# Shaping a nanobody against an oxidoreductase delta subunit

The target is the delta subunit, or possibly one domain of it, of a putative keto/oxoacid ferredoxin oxidoreductase from Carboxydothermus. The site centres on strands near the two ends of its chain, flanked by loops and helical segments.

Target sequence: MPKIIYVQNLCKACGLCVEFCPVKAITFTDNLNEKGYRVLSFDQEVCTACGTCYRMCPDLAITVQREGR

Starting nanobody: DVQLVESGGGLVNPGGSLRLSCAASGRPISTDDMGWFRQAPGKEREFVVAIDWDGNTYDAVSLEGRFTISRDNAKNTVYLQINSLRPEDTAVYYCASFTIEDDDDFVIIGPIKYWGQGTLVTVSS

Predicted structure:
């Protein structure tokens, strides 16, 4: 499965990844990043590694780690 | 306070390579997680690559392995090797320190502690 990279400081809490995750693996937390936006939590037991969240993120706060060379 | 100063930017031809340096001062960074971001004209700053204190690296699949981070703790310096340069790689490149939380399926790049001033890389068309 690909490993998801979430960059907290780039996130503006638009909620697209929360809305479009087909398995509802992503939720908002009560914690804030340095810009005052709510940061996300990711449930790895539910995730199917579909990549929808990284394709939907307009702030490029979510990407996929390149597996080893 | 830690100061991060990038160097090595400049004008390069497509297909070329460039090595950026990030020199830290103020205290040793050997126990810090470090990384590179970039901001192209008119775009948001984006993550490029990170290295944790233990030497594990984290790079975005979208960059196709063209960006390699390394660290030299004896010189208190982090490097970015950029290969197969393309015009879309034109950006200001920033060194940063932060925290990495590495979990099973997820890596969290946490709060940015320090930003460098940036170094401009221009790839001619």
């Amino acid at each position: 499965m690909p490993k998801i990279i979430y960059v907290q400081n780039l996130c503006k809490a638009c909620g697209l990844c929360v809305e479009f995750c087909p398995v509802k693996a992503i939720t908002f937390t009560d914690n804030l990043n340095e810009k005052g936006y709510r940061v996300l939590s990711f449930d790895q037991e539910v995730c199917t590694a579909c990549g929808t969240c990284y394709r939907m993120c307009p702030d490029l706060a979510i990407t996929v780690q390149r597996e080893g060379r | 306070d830690v100061q991060l100063v990038e160097s090595g930017g400049g004008l390069v031809n497509p297909g070329g390579s460039l090595r950026l340096s990030c020199a830290a001062s103020g205290r040793p960074i050997s126990t810090d997680d470090m990384g590179w971001f970039r901001q192209a004209p008119g775009k948001e700053r984006e993550f490029v690559v990170a290295i944790d204190w233990d030497g594990n690296t984290y790079d975005a699949v979208s960059l196709e392995g063209r960006f390699t981070i390394s660290r030299d703790n004896a010189k208190n310096t982090v490097y970015l090797q950029i290969n197969s340069l393309r015009p879309e790689d034109t950006a200001v490149y920033y060194c940063a320190s932060f925290t990495i939380e590495d979990d099973d399926d997820f890596v969290i790049i946490g709060p940015i502690k320090y930003w460098g001033q940036g170094t401009l890389v221009t790839v001619s068309s």

Nothing here is measured: every structure and outcome is a computer prediction. Numbering runs sequentially along each chain rather than following an antibody scheme.

At the start, the binder's CDR3 loop pairs backbone to backbone with target I4, Y6 and Q8. Its CDR2 meets target Q65 and R66, while framework residues F37 and F47 cover target I5, V7 and L10. Each step builds on the best design so far, and swaps carry forward only where stated.

## CDR3 along the target's first strand

Problem: What does E101->D + G110->L do? In CDR3, E101 has no stable contact, and G110 grazes target Q8 and N9.

Solution: The pair is expected to hurt. No reliable pose emerges, so contacts cannot explain why.

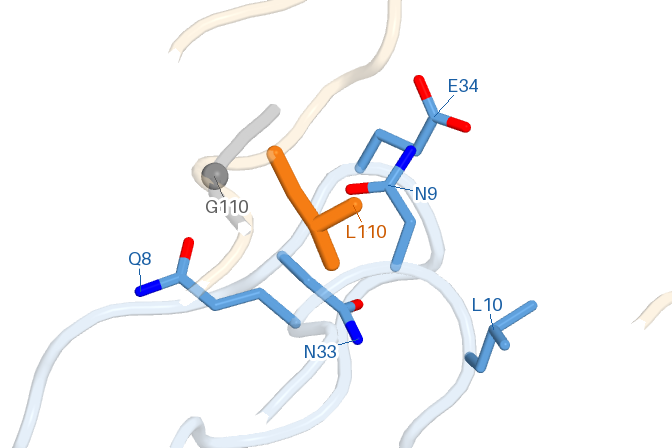
G110->L overlaid on the earlier pose near target Q8, N9 and E34, with the old side chain gray, the new one orange and target residues blue. These views use one predicted model apiece and draw its polar contacts as dashes; the discussion ignores those that don't recur across predictions.

Problem: How does D59->T + V107->F fare? CDR2's D59 forms a salt bridge and a backbone hydrogen bond with target R66. CDR3's V107 rests against target K3 and I5 and pairs with the backbone of I4 and Y6.

Solution: Predicted binding is much weaker, and the pose is uncertain. Losing the charge or crowding the paired strand could each be responsible.

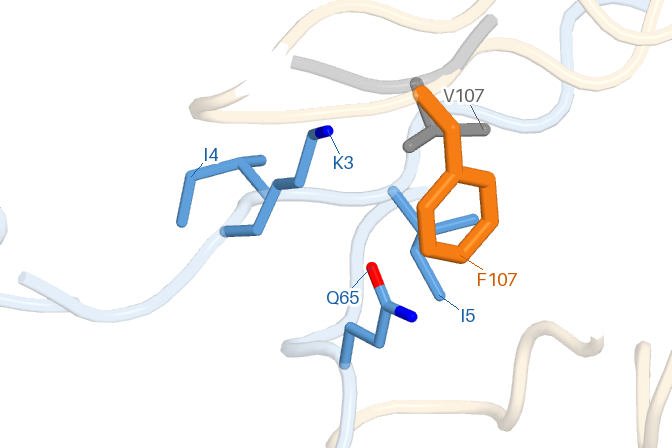
V107->F overlaid on the earlier pose near target K3, I4, I5 and Q65.

Problem: What about D104->H + G110->D? These CDR3 residues make only glancing contacts, D104 with target K3 and Q44, and G110 with Q8 and N9.

Solution: The modelled interface deteriorates. Neither new residue gains a firm contact, and binder D103 and D105 lose backbone hydrogen bonds to target K3 and Q44, suggesting a disturbed loop.

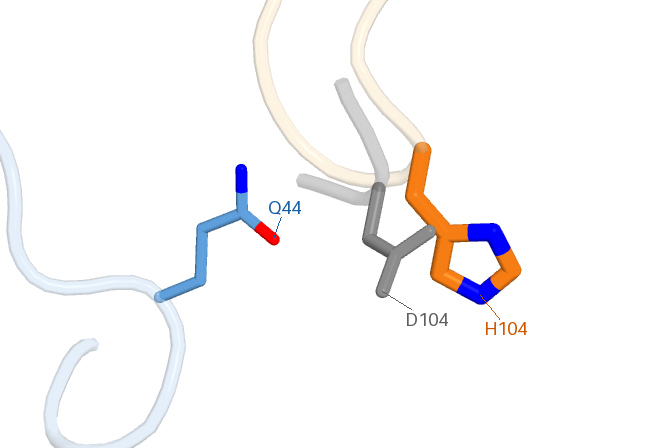
D104->H beside target Q44.

Problem: What follows from D104->N + F106->N? D104 skims target K3 and Q44, while CDR3's F106 nestles among target I4, F42, Q44 and C47.

Solution: This design is predicted to bind worse. N104 stays peripheral. N106 touches target F42 and hydrogen-bonds to its backbone but gives up the ring's other contacts, probably leaving that pocket underfilled. Framework E44 also loses its salt bridge to target K12.

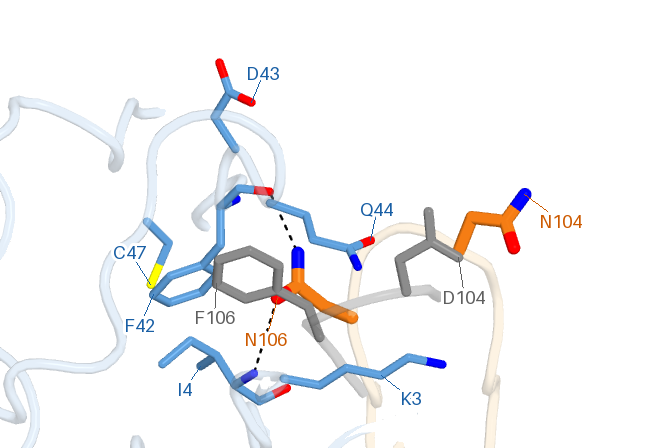
D104->N + F106->N among target K3, I4, F42, Q44 and C47.

Problem: How does I109->V + G110->L play out? I109 pairs with the backbone of target Y6 and Q8 and leans on V7, while G110 brushes Q8 and N9.

Solution: The step is predicted to be very harmful. Without a dependable pose, the cause stays open.

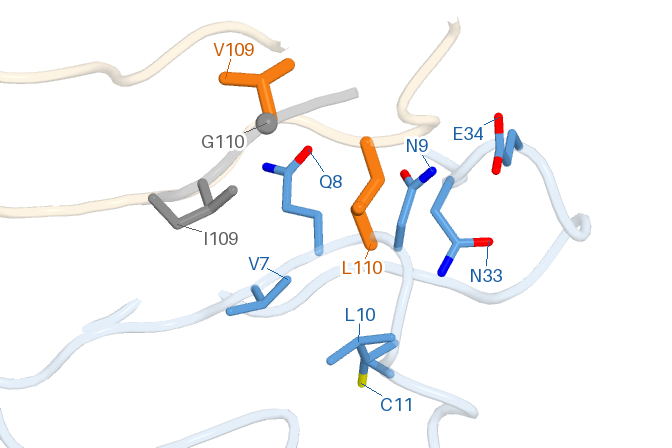
I109->V + G110->L overlaid on the earlier pose near target V7, Q8 and N9.

Problem: And G110->I + P111->T? Both CDR3 residues only skim target Q8 and N9.

Solution: The modelled interface improves, and both swaps carry forward. I110 lies against target V7 and takes over the backbone pairing with Y6 and Q8 from binder I109. T111 hydrogen-bonds to target Q8 and touches N9.

The loop appears to have slipped along the target by one residue. Isoleucine and threonine both branch at the beta carbon, next to the backbone, and favor extended strands, so they may suit this pairing better than glycine and proline.

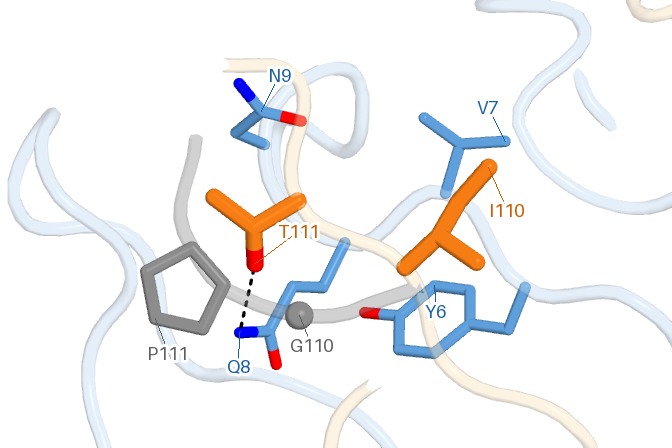
G110->I + P111->T along target Y6, V7, Q8 and N9.

## CDR2 and the loops flanking the strand

Problem: What comes of Y58->H + I110->L? CDR2's Y58 rests on target Q65, while I110 covers V7 and pairs with Y6 and Q8.

Solution: The variant is predicted to bind far worse and has no trustworthy pose. Leucine lacks beta branching, which may matter, but the CDR2 swap could also contribute.

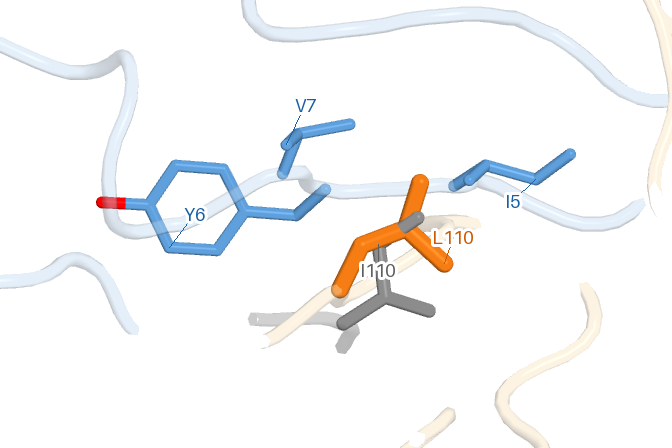
I110->L overlaid on the earlier pose beside target I5, Y6 and V7.

Problem: What does T57->W + F106->K change? CDR2's T57 grazes target Q65. F106 now pairs with the backbone of target I4 and contacts I4, Q44 and C47.

Solution: Predicted binding is stronger, making this the best design so far. K106 keeps the I4 pairing and adds hydrogen bonds to target Q44 and the backbone of C47, while W57 only brushes Q65 and R69. Binder E44 regains its salt bridge to target K12.

Lysine offers a long hydrocarbon stem with a polar tip, plausibly a good match for a pocket edged by backbone groups, though neither swap is tested alone.

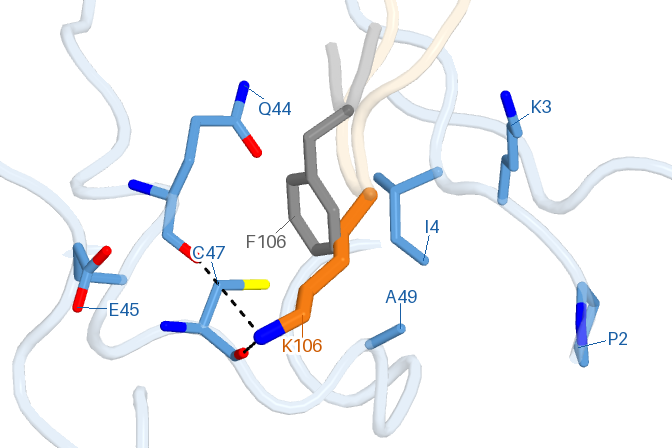
F106->K among target I4, Q44, C47 and A49.

Problem: How about M34->I + D104->G? CDR1's M34 has no lasting target contact, and D104 only skims target K3.

Solution: Together they are expected to hurt badly. No clear pose is available to explain the loss, although position 34 usually faces the nanobody's core and might act indirectly.

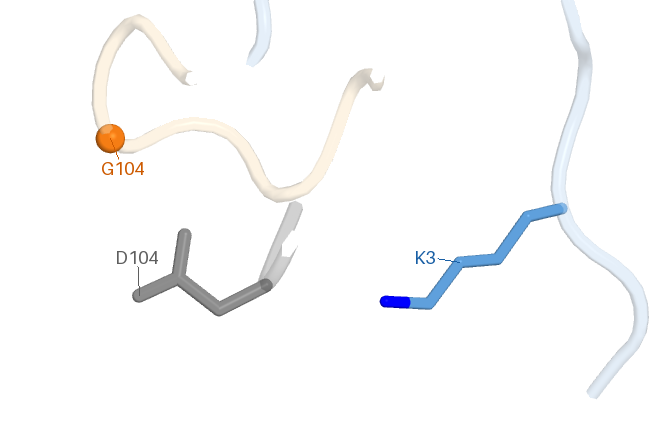
D104->G overlaid on the earlier pose near target K3.

Problem: What happens with W57->Y + D59->N + I110->F + I112->F? W57 brushes target Q65 and R69, and D59 holds R66. I110 pairs with the target strand over I5 and V7, while CDR3's I112 contacts V7 and N9.

Solution: The modelled interface deteriorates sharply, and the binder docks differently. Y57 and N59 lose touch with the target. Both phenylalanines move to target M1, with F110 pairing with R66 and G68. The rings may be too bulky for the original site, and the lost salt bridge may ease the move.

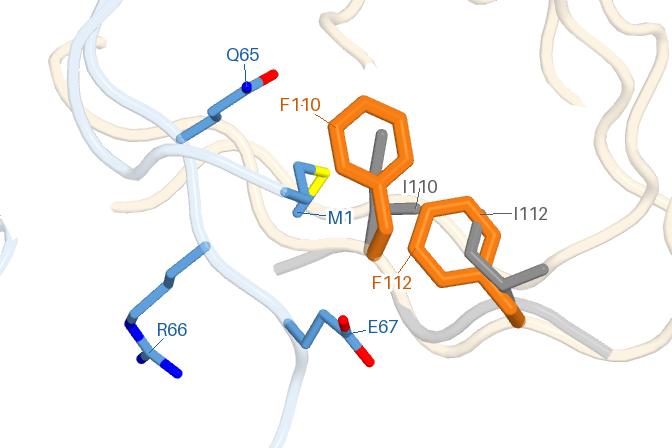
I110->F + I112->F near target M1, R66 and E67, with the old binder overlaid on the new pose.

Problem: Where does W53->T + F98->S + E101->R + D104->G lead? W53 in CDR2 and F98 and E101 in CDR3 have no persistent target contacts, and D104 grazes target K3.

Solution: The combination is predicted to be helpful, and all four swaps are kept. Of the new residues, only G104 engages the target, through a backbone hydrogen bond to K3. Glycine's flexibility may let the loop turn closer. However, the same swap fares badly alongside M34->I, so it cannot take the credit alone.

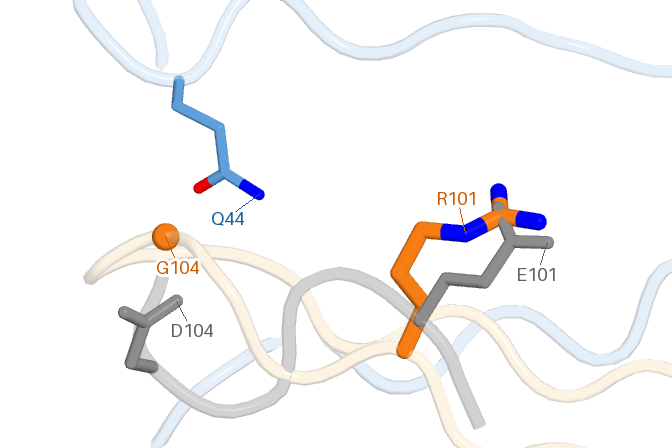
E101->R + D104->G with target Q44, the old binder overlaid on the new pose.

## The pocket by target C47 and the patch around V7

Problem: What is the effect of K106->N + I112->N? K106 hydrogen-bonds with target I4, Q44 and C47. I112 covers target V7 and N9, with a backbone hydrogen bond to N9.

Solution: Predicted binding is far weaker. N106 only brushes target I4, F42 and Q44, and N112 makes no stable contact. Asparagine seems too short for the pocket and too polar for the V7 patch.

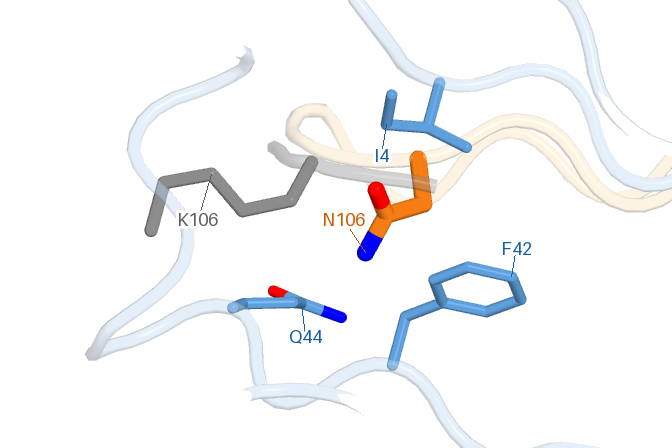
K106->N near target I4, F42 and Q44, with the old binder overlaid on the new pose.

Problem: How does K106->F + I110->D compare? K106 reaches target Q44 and C47, while I110 covers I5 and V7 and pairs with Y6 and Q8.

Solution: This pair is predicted to be strongly harmful. F106 fills the pocket again, but D110 makes just a hydrogen bond to target Q8, losing both packing and strand pairing. Since F106 appears in earlier best designs, a charge on the hydrophobic patch is the likelier culprit.

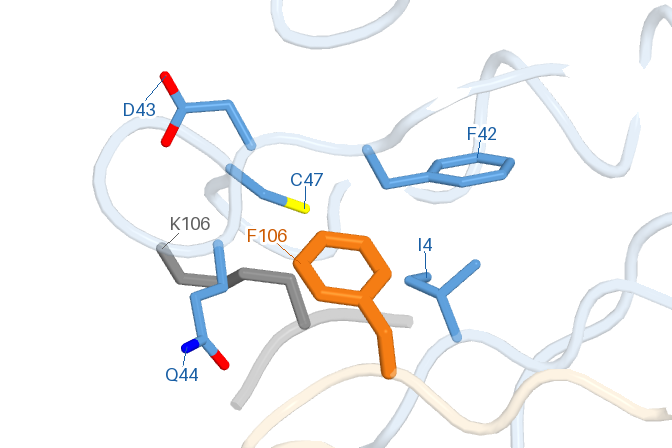
K106->F among target I4, F42, Q44 and C47, with the old binder overlaid on the new pose.

Problem: What about I110->Y + T111->N? I110 sits over target I5 and V7, and T111 hydrogen-bonds to Q8.

Solution: The design is predicted to bind much worse, with no settled pose. Removing two neighboring beta-branched residues may undermine the strand pairing.

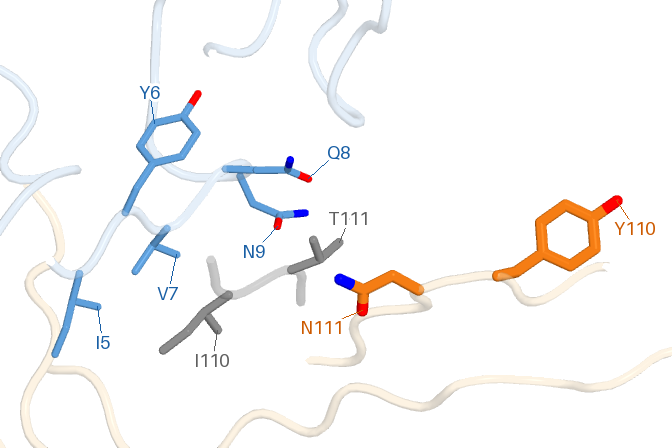
I110->Y + T111->N overlaid on the earlier pose along target I5 to N9.

Problem: What does V107->L + I110->D bring? V107 now lies against target I4, F42 and Q44, and I110 against I5 and V7.

Solution: The modelled interface deteriorates greatly, and the pose shifts. L107 moves to target P2 and I5 and pairs with I4 and Y6, while D110 only hydrogen-bonds to Q8. Salt bridges to target K3 and K12 disappear. CDR3 seems to slide back toward its starting alignment, perhaps because aspartate cannot anchor it over V7.

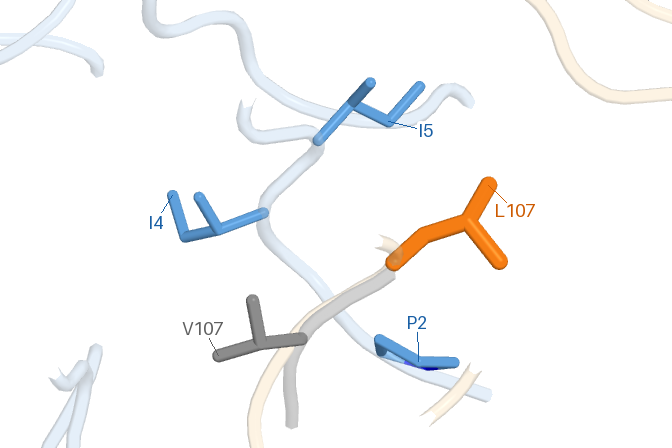
V107->L near target P2, I4 and I5, with the old binder overlaid on the new pose.

## The charged rim and the strand beside it

Problem: How does D59->I + D102->Y turn out? D59 forms a salt bridge with target R66, and CDR3's D102 forms one with K3.

Solution: These swaps are expected to hurt a great deal. I59 retains only the backbone bond to R66, and Y102 finds no steady partner. Binder G104 also loses its bond to target K3. The basic rim probably needs acidic partners, which neutral bulk cannot replace.

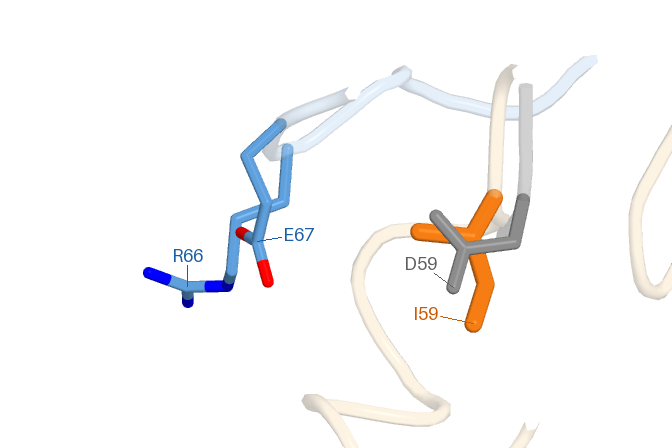
D59->I beside target R66 and E67.

Problem: What results from Y58->D + I110->L? Y58 now just skims target I5 and Q65, while I110 covers I5 and V7 within the paired strand.

Solution: Predicted binding is much weaker, and no convincing pose forms. Every variant carrying L110 has fared poorly, hinting that shape matters as well as hydrophobicity, though another swap always accompanies it.

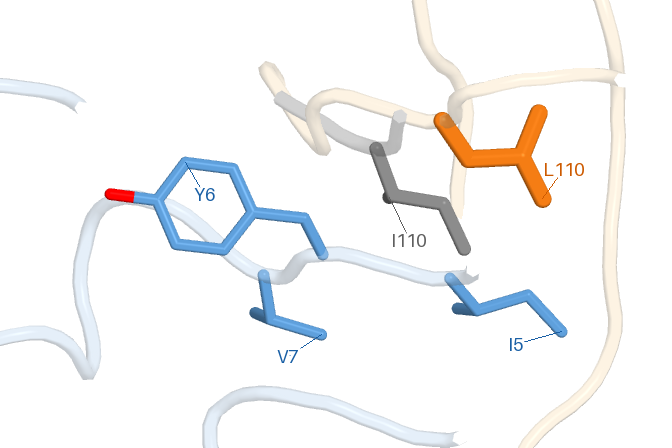
I110->L beside target I5, Y6 and V7.

Problem: And G104->N + I108->H? G104 hydrogen-bonds to target K3. CDR3's I108 rests on target K3 and I5 and pairs with I4 and Y6.

Solution: The step is predicted to be highly harmful. N104 touches target Q44 instead of K3. H108 keeps the pairing and the I5 contact but leaves K3, and binder D102 loses its salt bridge there. Releasing that lysine on several sides likely explains the drop.

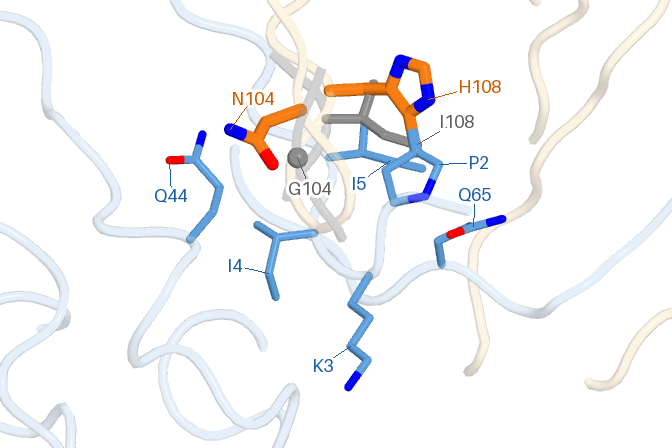
G104->N + I108->H near target K3, I4, I5 and Q44.

Problem: What does I108->V + I112->L do? I108 covers target K3 and I5, and I112 covers V7 and N9.

Solution: This variant is predicted to bind worse. L112 preserves the old contacts, and V108 keeps the backbone pairing and K3 but no longer reaches target I5. Valine is one carbon smaller, so thinner packing is a plausible cause.

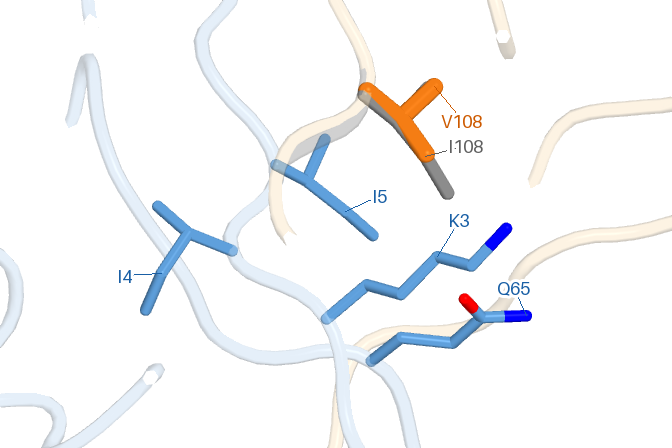
I108->V near target K3, I4, I5 and Q65.

## The whole interface

The best design overall carries W53->T + T57->W + F98->S + E101->R + D104->G + F106->K + G110->I + P111->T. It is predicted to bind far better than the start, with a confidently modelled interface.

Final sequence: DVQLVESGGGLVNPGGSLRLSCAASGRPISTDDMGWFRQAPGKEREFVVAIDTDGNWYDAVSLEGRFTISRDNAKNTVYLQINSLRPEDTAVYYCASSTIRDDGDKVIIITIKYWGQGTLVTVSS

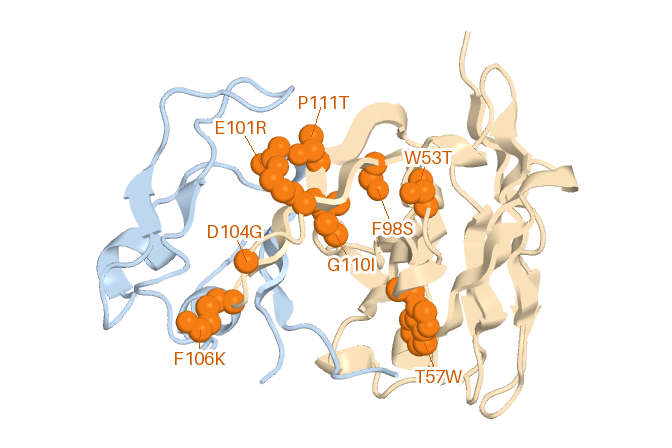
The final complex, with the target pale blue, the binder pale orange and side chains that differ from the start as orange spheres.

The predictions favor a CDR3 that runs as a strand along target I4 to Q8, with beta-branched residues from binder position 107 to 112. Isoleucines at 108, 110 and 112 cover target I5 and V7, and T111 offers a hydrogen bond to Q8. Binder position 106 suits a long or large side chain, with lysine reaching the backbone of target Q44 and C47 in the best design.

Around that strand, the models favor acidic binder residues D59, D102 and E44 facing target R66, K3 and K12, respectively. Framework aromatics F37 and F47 complete the hydrophobic cover, and V61 pairs with target V64.

Because swaps always come in groups, the warnings are inferences. The predictions argue against leucine, aromatics or aspartate at binder position 110, asparagine at 106, smaller or more polar residues at 108, and removing the acids that meet the target's basic rim.